# Substitutions in a minibinder against TATA-box-binding protein

The target was TATA-box-binding protein from a Thermoplasmatales archaeon: MVDIELENVVVSAHLLEEVNLKEISQAIPDSKYDPDEFPGVSMLLDYPRVAVIILTSGKVVCTGAKSLEEAKDAIGILIKRLKEHGFKVNESPKINVQNVVASANLGKEIDFEKVKKNVGEKVEYIPEEFPGLIYKHPNTTVLLFKSGKIVCTGGISEKEVKESIEKVVMEIS

The starting binder had 74 residues: MTIYEKLLKLVEKAKKKAKSPKELFILIANAVTILQVKDDLTKEEANELFEKAIRYAYRNFGITEEEFSDFLFN

Here is the predicted structure of the unmutated complex.
């Protein structure tokens, strides 16, 4: 049995019609917009502590939440702020989970030669390019390190990333 | 500019911004996701970009094997 920790949940929502990012940044004093540095208007929310990016399409991306519920709360706060600054906002958006990152620690070293032997075509290990073993699943990427540390990314639900890690742990046992 | 070239610019900024090894990994994953949403990438495309980005970071930022394998958990 391995303890799995959620590290990051990223969601998107289509809150606005196509927008001028400079106008957004000028209307919201705590926002930042530098198109040479970042492809959207960014805002930092405090409660929950997340970053929000507003894109030209009117889609928004919320990063840094530790759960889907926290990400949903952040979207609600953003809707309220956009309305307060005079923007027409979709108040009932579909919230899409775009990425979930989770981690685990086996608490023991991983024998990469045994793993390659048992699941070879599912994994790529090129130590001069990356020190971890990259385990490919249809929807997720799982990184294994010799230390026993495991990271899963690319999932679209907490259940999916936990299942991906659990499956890999079973297959490398 | 290709999508990969856009990603590498974001990865370079992530390196300058990150206060910890875990933060760097998270910022790279976030950069891929932002581009995925912006440019309507498939999940497979986003995963491929993520793999390229972490290899780029390892090869180009002067990070040792020990530092990289440990920094995801700090």
């Amino acid at each position: 049995m391995v303890d799995i920790e959620l590290e990051n949940v990223v969601v998107s929502a289509h809150l606005l019609e196509e927008v001028n990012l400079k106008e957004i940044s000028q209307a919201i004093p705590d926002s930042k917009y530098d198109p040479d540095e970042f492809p959207g208007v960014s805002m930092l929310l405090d409660y929950p502590r997340v970053a929000v990016i507003i894109l030209t399409s009117g889609k928004v991306v919320c990063t840094g939440a530790k759960s889907l519920e926290e990400a949903k709360d952040a979207i609600g706060i953003l809707i309220k702020r956009l309305k307060e600054h005079g923007f027409k906002v979709n108040e009932s958006p579909k919230i899409n989970v775009q990425n979930v990152v989770a981690s685990a620690n086996l608490g023991k070293e991983i024998d990469f030669e045994k793993v390659k032997k048992n699941v070879g075509e599912k994994v790529e290990y090129i130590p001069e390019e990356f020190p971890g073993l990259i385990y490919k699943h249809p929807n997720t990427t799982v990184l294994l390190f010799k230390s026993g540390k495991i990271v899963c990314t690319g999932g679209i639900s907490e259940k999916e990333v936990k299942e991906s890690i659990e499956k890999v742990v079973m297959e490398i046992s | 500019m290709t999508i990969y070239e856009k990603l590498l610019k974001l990865v370079e900024k992530a390196k300058k911004k990150a206060k910890s090894p875990k933060e760097l990994f998270i910022l790279i994953a976030n950069a891929v996701t932002i581009l995925q949403v912006k440019d309507d990438l498939t999940k497979e495309e986003a995963n491929e970009l993520f793999e390229k980005a972490i290899r780029y970071a390892y090869r180009n930022f002067g990070i040792t094997e020990e530092e990289f394998s440990d920094f995801l958990f700090n």

The target's site was a broad face of strands, mixing nonpolar residues (V10, L143, V151) with polar ones (N8, T63, N99, T153). Its bordering loops carried F38, F130 and acids such as E124 and E129. All structures and binding outcomes here are predictions, untested by experiment.

Each mutant was built on and compared with the baseline, the best design up to then.

## N30D

N30, in binder helix 2, hydrogen-bonded to target N8 and rested against T63. The substitution was predicted to be helpful and became the baseline. Aspartate kept those contacts and added a hydrogen bond to T63, probably because its carboxylate readily accepts one from a hydroxyl.

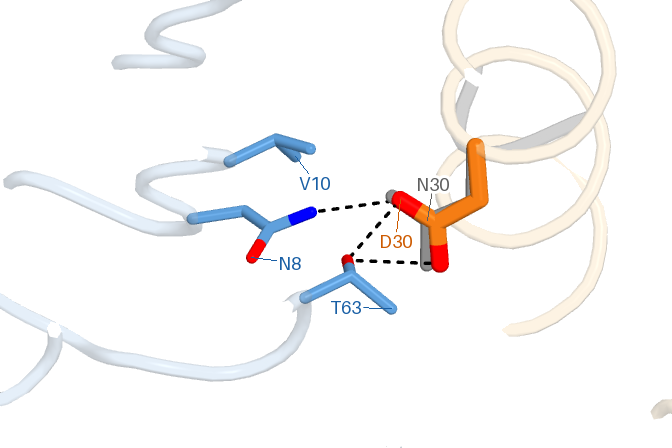
N30D beside target N8, V10 and T63, with the old side chain gray, the new one orange and the target blue. In every panel, a dashed line is a polar contact in that particular model; some don't hold up in repeat predictions, and the text doesn't count them.

## L10M

In helix 1, binder L10 lay against target F38 and P39. Methionine was predicted to be harmless but no improvement, so the baseline stood. It touched the same residues, suggesting that either greasy side chain suited this loop.

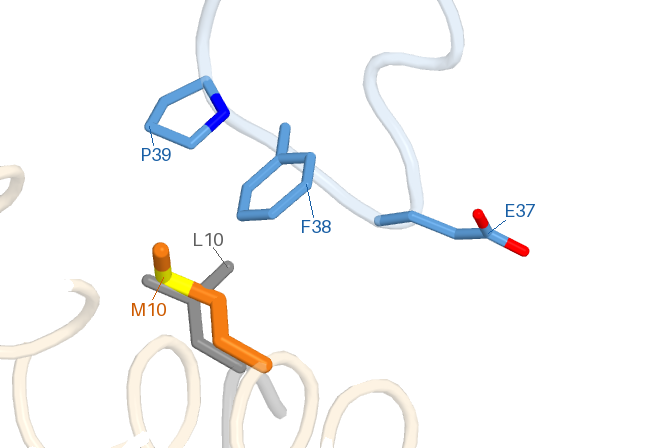
L10M with target E37, F38 and P39.

## I26G and E65Q

Binder I26 in helix 2 touched target N8 and V101, while E65 in helix 4 met target P131. By the model, this mutant was less likely to bind. It had no reliable placement on the target. Glycine removes packing and loosens helices, a possible cause that this pair could not isolate.

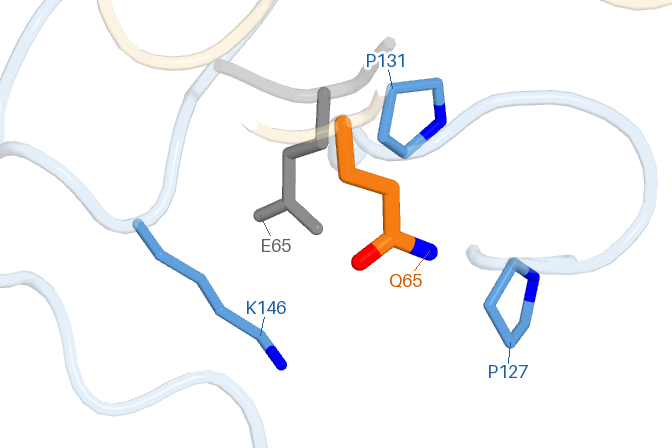
E65Q near target P127, P131 and K146.

## D30E, R55L, E65L and L72E

Binder D30 bonded to target N8 and T63, and R55 in helix 3 formed salt bridges with target E124 and E129. Binder E65 touched P131, and loop residue L72 touched the target's S103, K149 and V151. The set was computed to be highly unfavorable. No dependable pose emerged, though losing a positive charge beside acids and putting an acid against valine were both plausible costs.

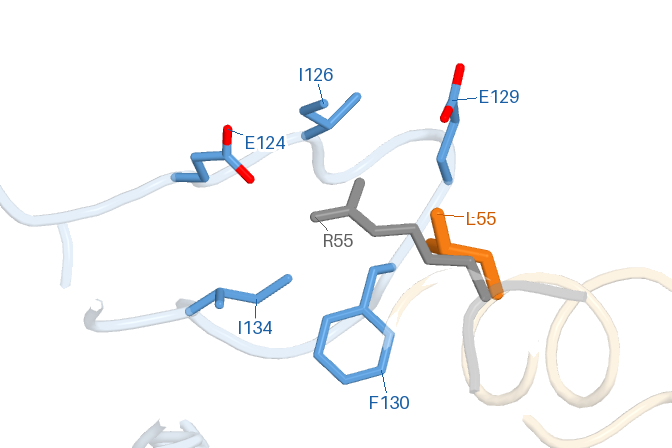
R55L among target E124, E129 and F130.

## V37Y, F50S, E51N and E65D

Binder V37 in helix 2 nestled among target S12, L55, K59, V61 and Q98. The binder's F50, E51 and E65 met target T153, K136 and P131, respectively, with E51 forming a salt bridge. These substitutions were expected to hurt badly, and the model could not place the mutant with confidence. Tyrosine may have overfilled valine's space, but the blame could not be assigned.

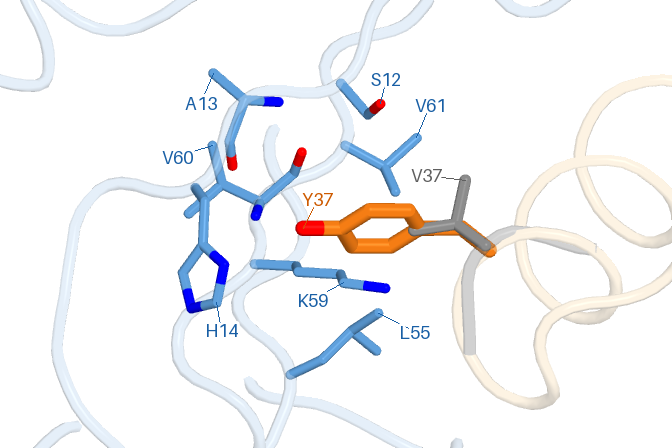
V37Y laid onto the baseline's pose, near target S12, L55, K59 and V61.

## A29D

A29, in binder helix 2, only grazed target N99 and T153. The mutant was far more likely to bind, by the model, and became the baseline. Aspartate hydrogen-bonded to both residues, apparently supplying a partner for polar groups that alanine could not satisfy.

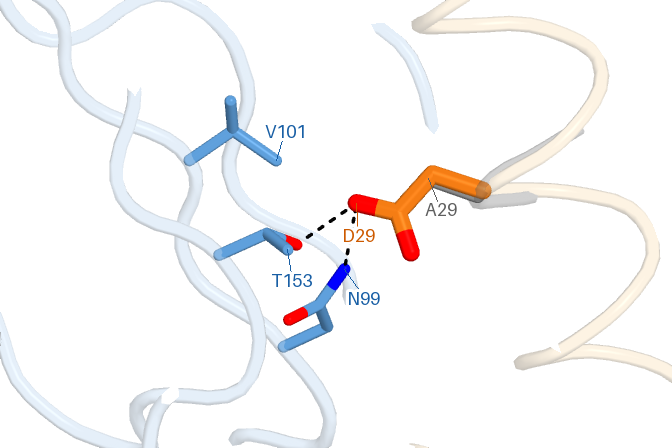
A29D with target N99, V101 and T153.

## D29W

Tryptophan replaced binder D29, the partner of target N99 and T153. It was predicted to be very harmful. W29 still hydrogen-bonded to both and also pressed against target G154, but binder I34 and I54 lost contact with target V61 and L143, respectively. The large ring may have disturbed the fit elsewhere.

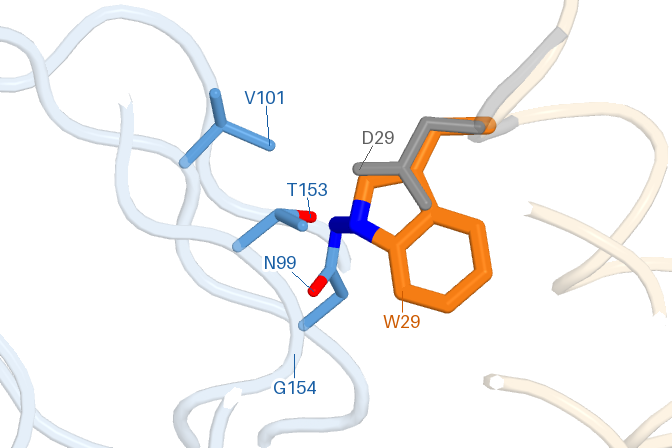
D29W with target N99, T153 and G154.

## I26L and R55A

Binder I26 touched target N8, and R55 paired with target E124 and E129. Together the substitutions were computed to be strongly unfavorable. Leucine hardly reached N8 and alanine lost the salt bridges, so either could have contributed.

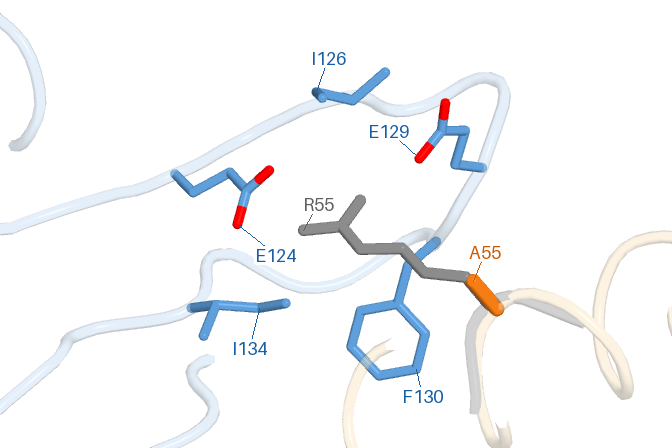
R55A near target E124, E129 and F130.

## D29N, F50L, I54V and S69R

Binder D29 bonded to target N99 and T153. In helix 3, F50 touched target T153 and I54 touched F130 and L143, while S69 in helix 4 met target F145. The model rated this mutant much less likely to bind. N29 kept its hydrogen bonds, but the pose shifted, V54 lost L143 and R69 lost F145. Thinner packing may have mattered.

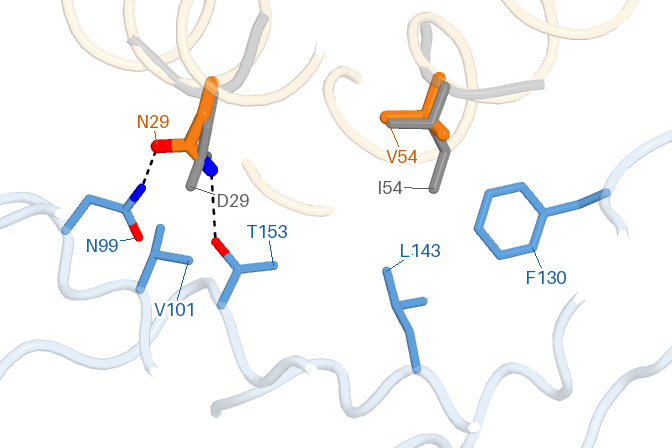
D29N and I54V with target N99, F130, L143 and T153.

## L10M, N47Q, E65D and S69G

Binder L10 touched target F38 and P39, and N47 in helix 3 hydrogen-bonded to the backbone of target N139. Binder E65 and S69 met target P131 and F145. This combination was expected to help, and all of it entered the baseline. M10 and D65 kept their contacts, Q47 and G69 only brushed the target, and binder K43 now bonded to N139's backbone. These contacts did not clearly explain the gain.

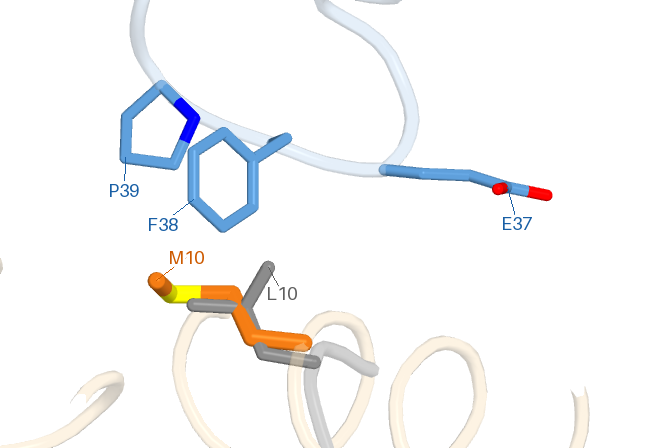
L10M beside target E37, F38 and P39.

## K16P, K38R, F50L and D70S

Binder K16 in helix 1 had no lasting target contact. The binder's K38 touched target P39 and L55, its F50 touched L143 and T153, and its D70 formed a salt bridge with K149. The set was predicted to be harmful. R38 lost L55, L50 drew away from the strands and S70 gave up the salt bridge. Proline might also have strained its helix.

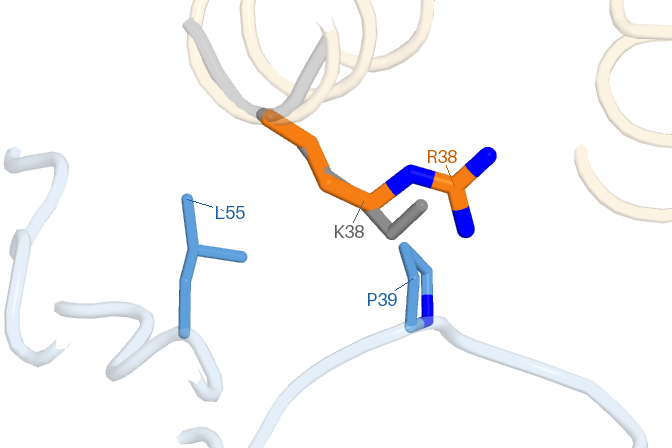
K38R with target P39 and L55.

## R55K and F71M

Binder R55 paired with target E124 and E129, whereas F71 in helix 4 made no persistent contact. The pair was computed to be favorable and was carried forward. Lysine kept the salt bridges, M71 stayed off the target, and binder Q47 gained a hydrogen bond to target H137's backbone. Neither substitution could be credited alone.

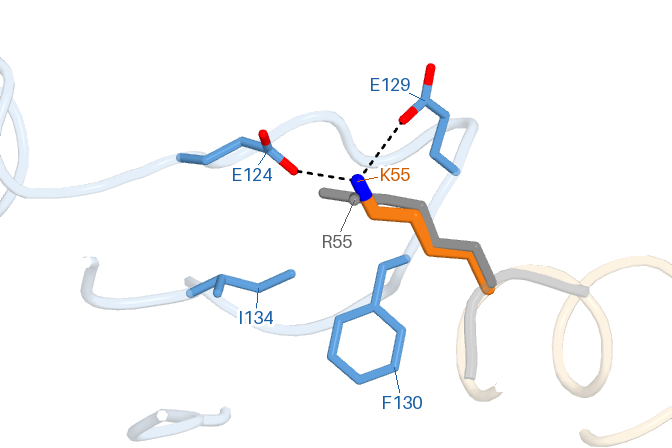
R55K with target E124, E129 and F130.

## F25V, D30S, Y58L and F73V

Binder F25 touched target V151, and D30 bonded to N8 and T63. Binder Y58 in helix 3 covered target E129, F130 and P131, and loop residue F73 lay on the target's S103, A104 and K149. Binding became far less likely, by the model. S30 kept its hydrogen bonds, but V25 traded V151 for L143, L58 held only F130 and V73 scarcely reached the target. Replacing the rings probably left too little surface covered.

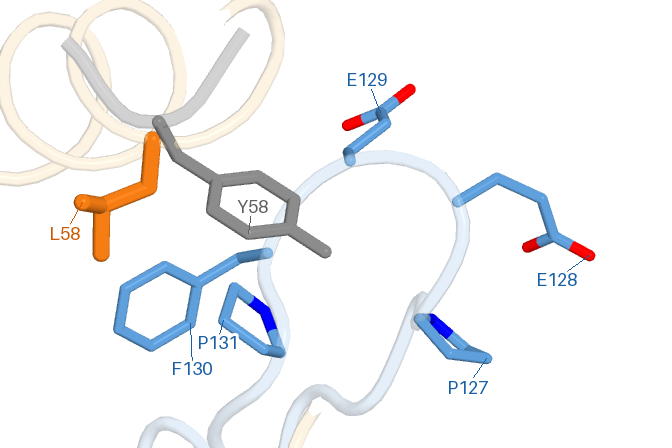
Y58L beside target E129, F130 and P131.

## K9M, L35Y, F50Y and I54L

Binder K9 and L35 skimmed target D36 and P39, respectively. Binder F50 touched target T141, L143 and T153, and I54 touched F130 and L143. The substitutions were expected to hurt considerably. Y35 settled against P39, but both Y50 and L54 lost L143, and binder Q47 lost its bonds to the target's backbone. Helix 3 may have fitted less closely.

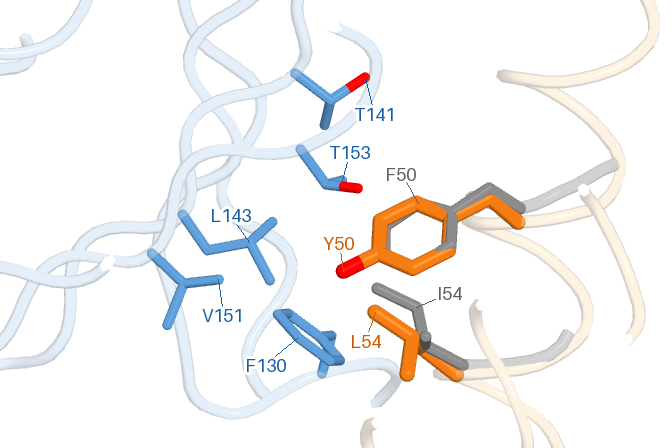
F50Y and I54L with target F130, T141, L143 and T153.

## L72F

Binder L72, in the terminal loop, rested on target S103 and V151. Phenylalanine was predicted to be helpful and joined the baseline. It kept both contacts and extended to target E7, while binder F73 reached target N105. The broader ring probably covered these strands better.

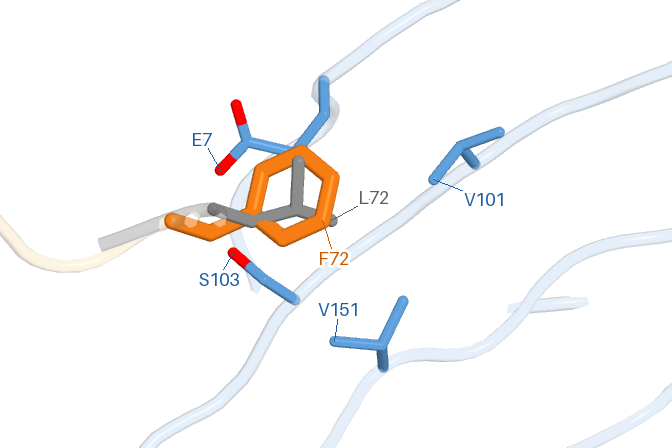
L72F with target E7, S103 and V151.

## F25L

In helix 2, binder F25 sat on target L143 and V151. Leucine was computed to be very unfavorable. It lost V151 and only grazed L143, suggesting that this nonpolar patch needed the ring's reach.

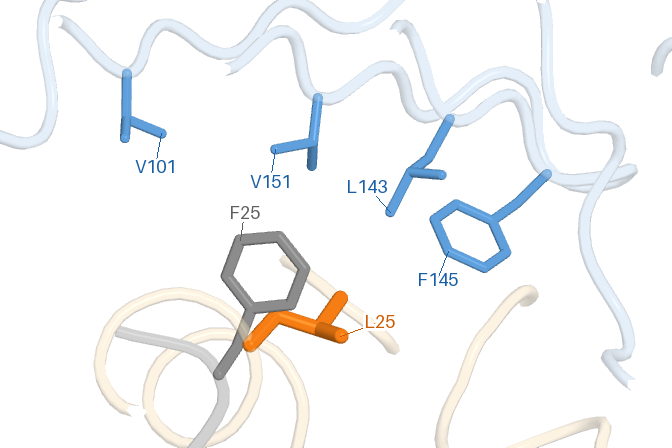
F25L near target L143, F145 and V151.

## K55E

Binder K55 formed salt bridges with target E124 and E129. Reversing its charge was expected to hurt. Glutamate sat close to both acids, and the likely repulsion apparently outweighed a new salt bridge from binder R59 to E129.

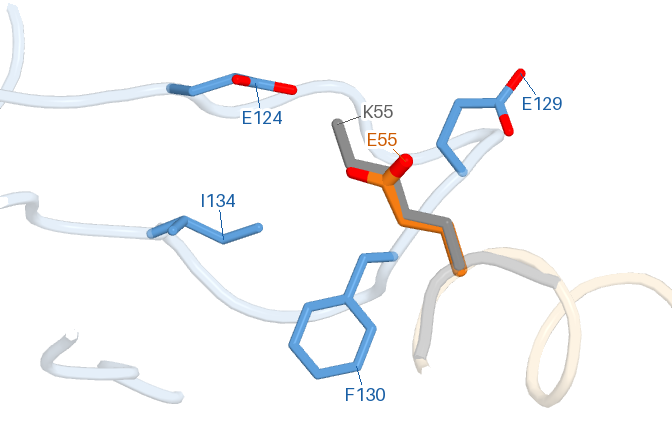
K55E with target E124, E129 and F130.

## The resulting design

The best design carried L10M, A29D, N30D, N47Q, R55K, E65D, S69G, F71M and L72F. By the model, it had a confident interface and was far more likely to bind than the start.

Its sequence was: MTIYEKLLKMVEKAKKKAKSPKELFILIDDAVTILQVKDDLTKEEAQELFEKAIKYAYRNFGITDEEFGDMFFN

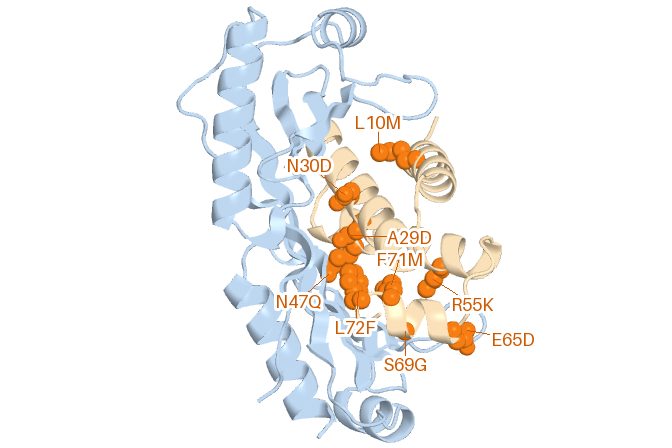
The final complex, with the target pale blue, the binder pale orange and substituted side chains as orange spheres.

## What the target wants

The predictions favored aspartates at binder positions 29 and 30, facing target N99/T153 and N8/T63. They also favored phenylalanine at 25 over target L143 and V151, phenylalanine at 72 over S103 and V151, and a positive side chain at 55 beside target E124 and E129. Binder position 10 accepted leucine or methionine.

Binder V37, F50, I54, Y58 and F73 supplied further packing. Replacing them was always unfavorable in the model, but only ever alongside other substitutions, so the case for keeping each is weaker.

The predictions argued most directly against a bulky ring at binder position 29, a smaller side chain at 25 and an acid at 55.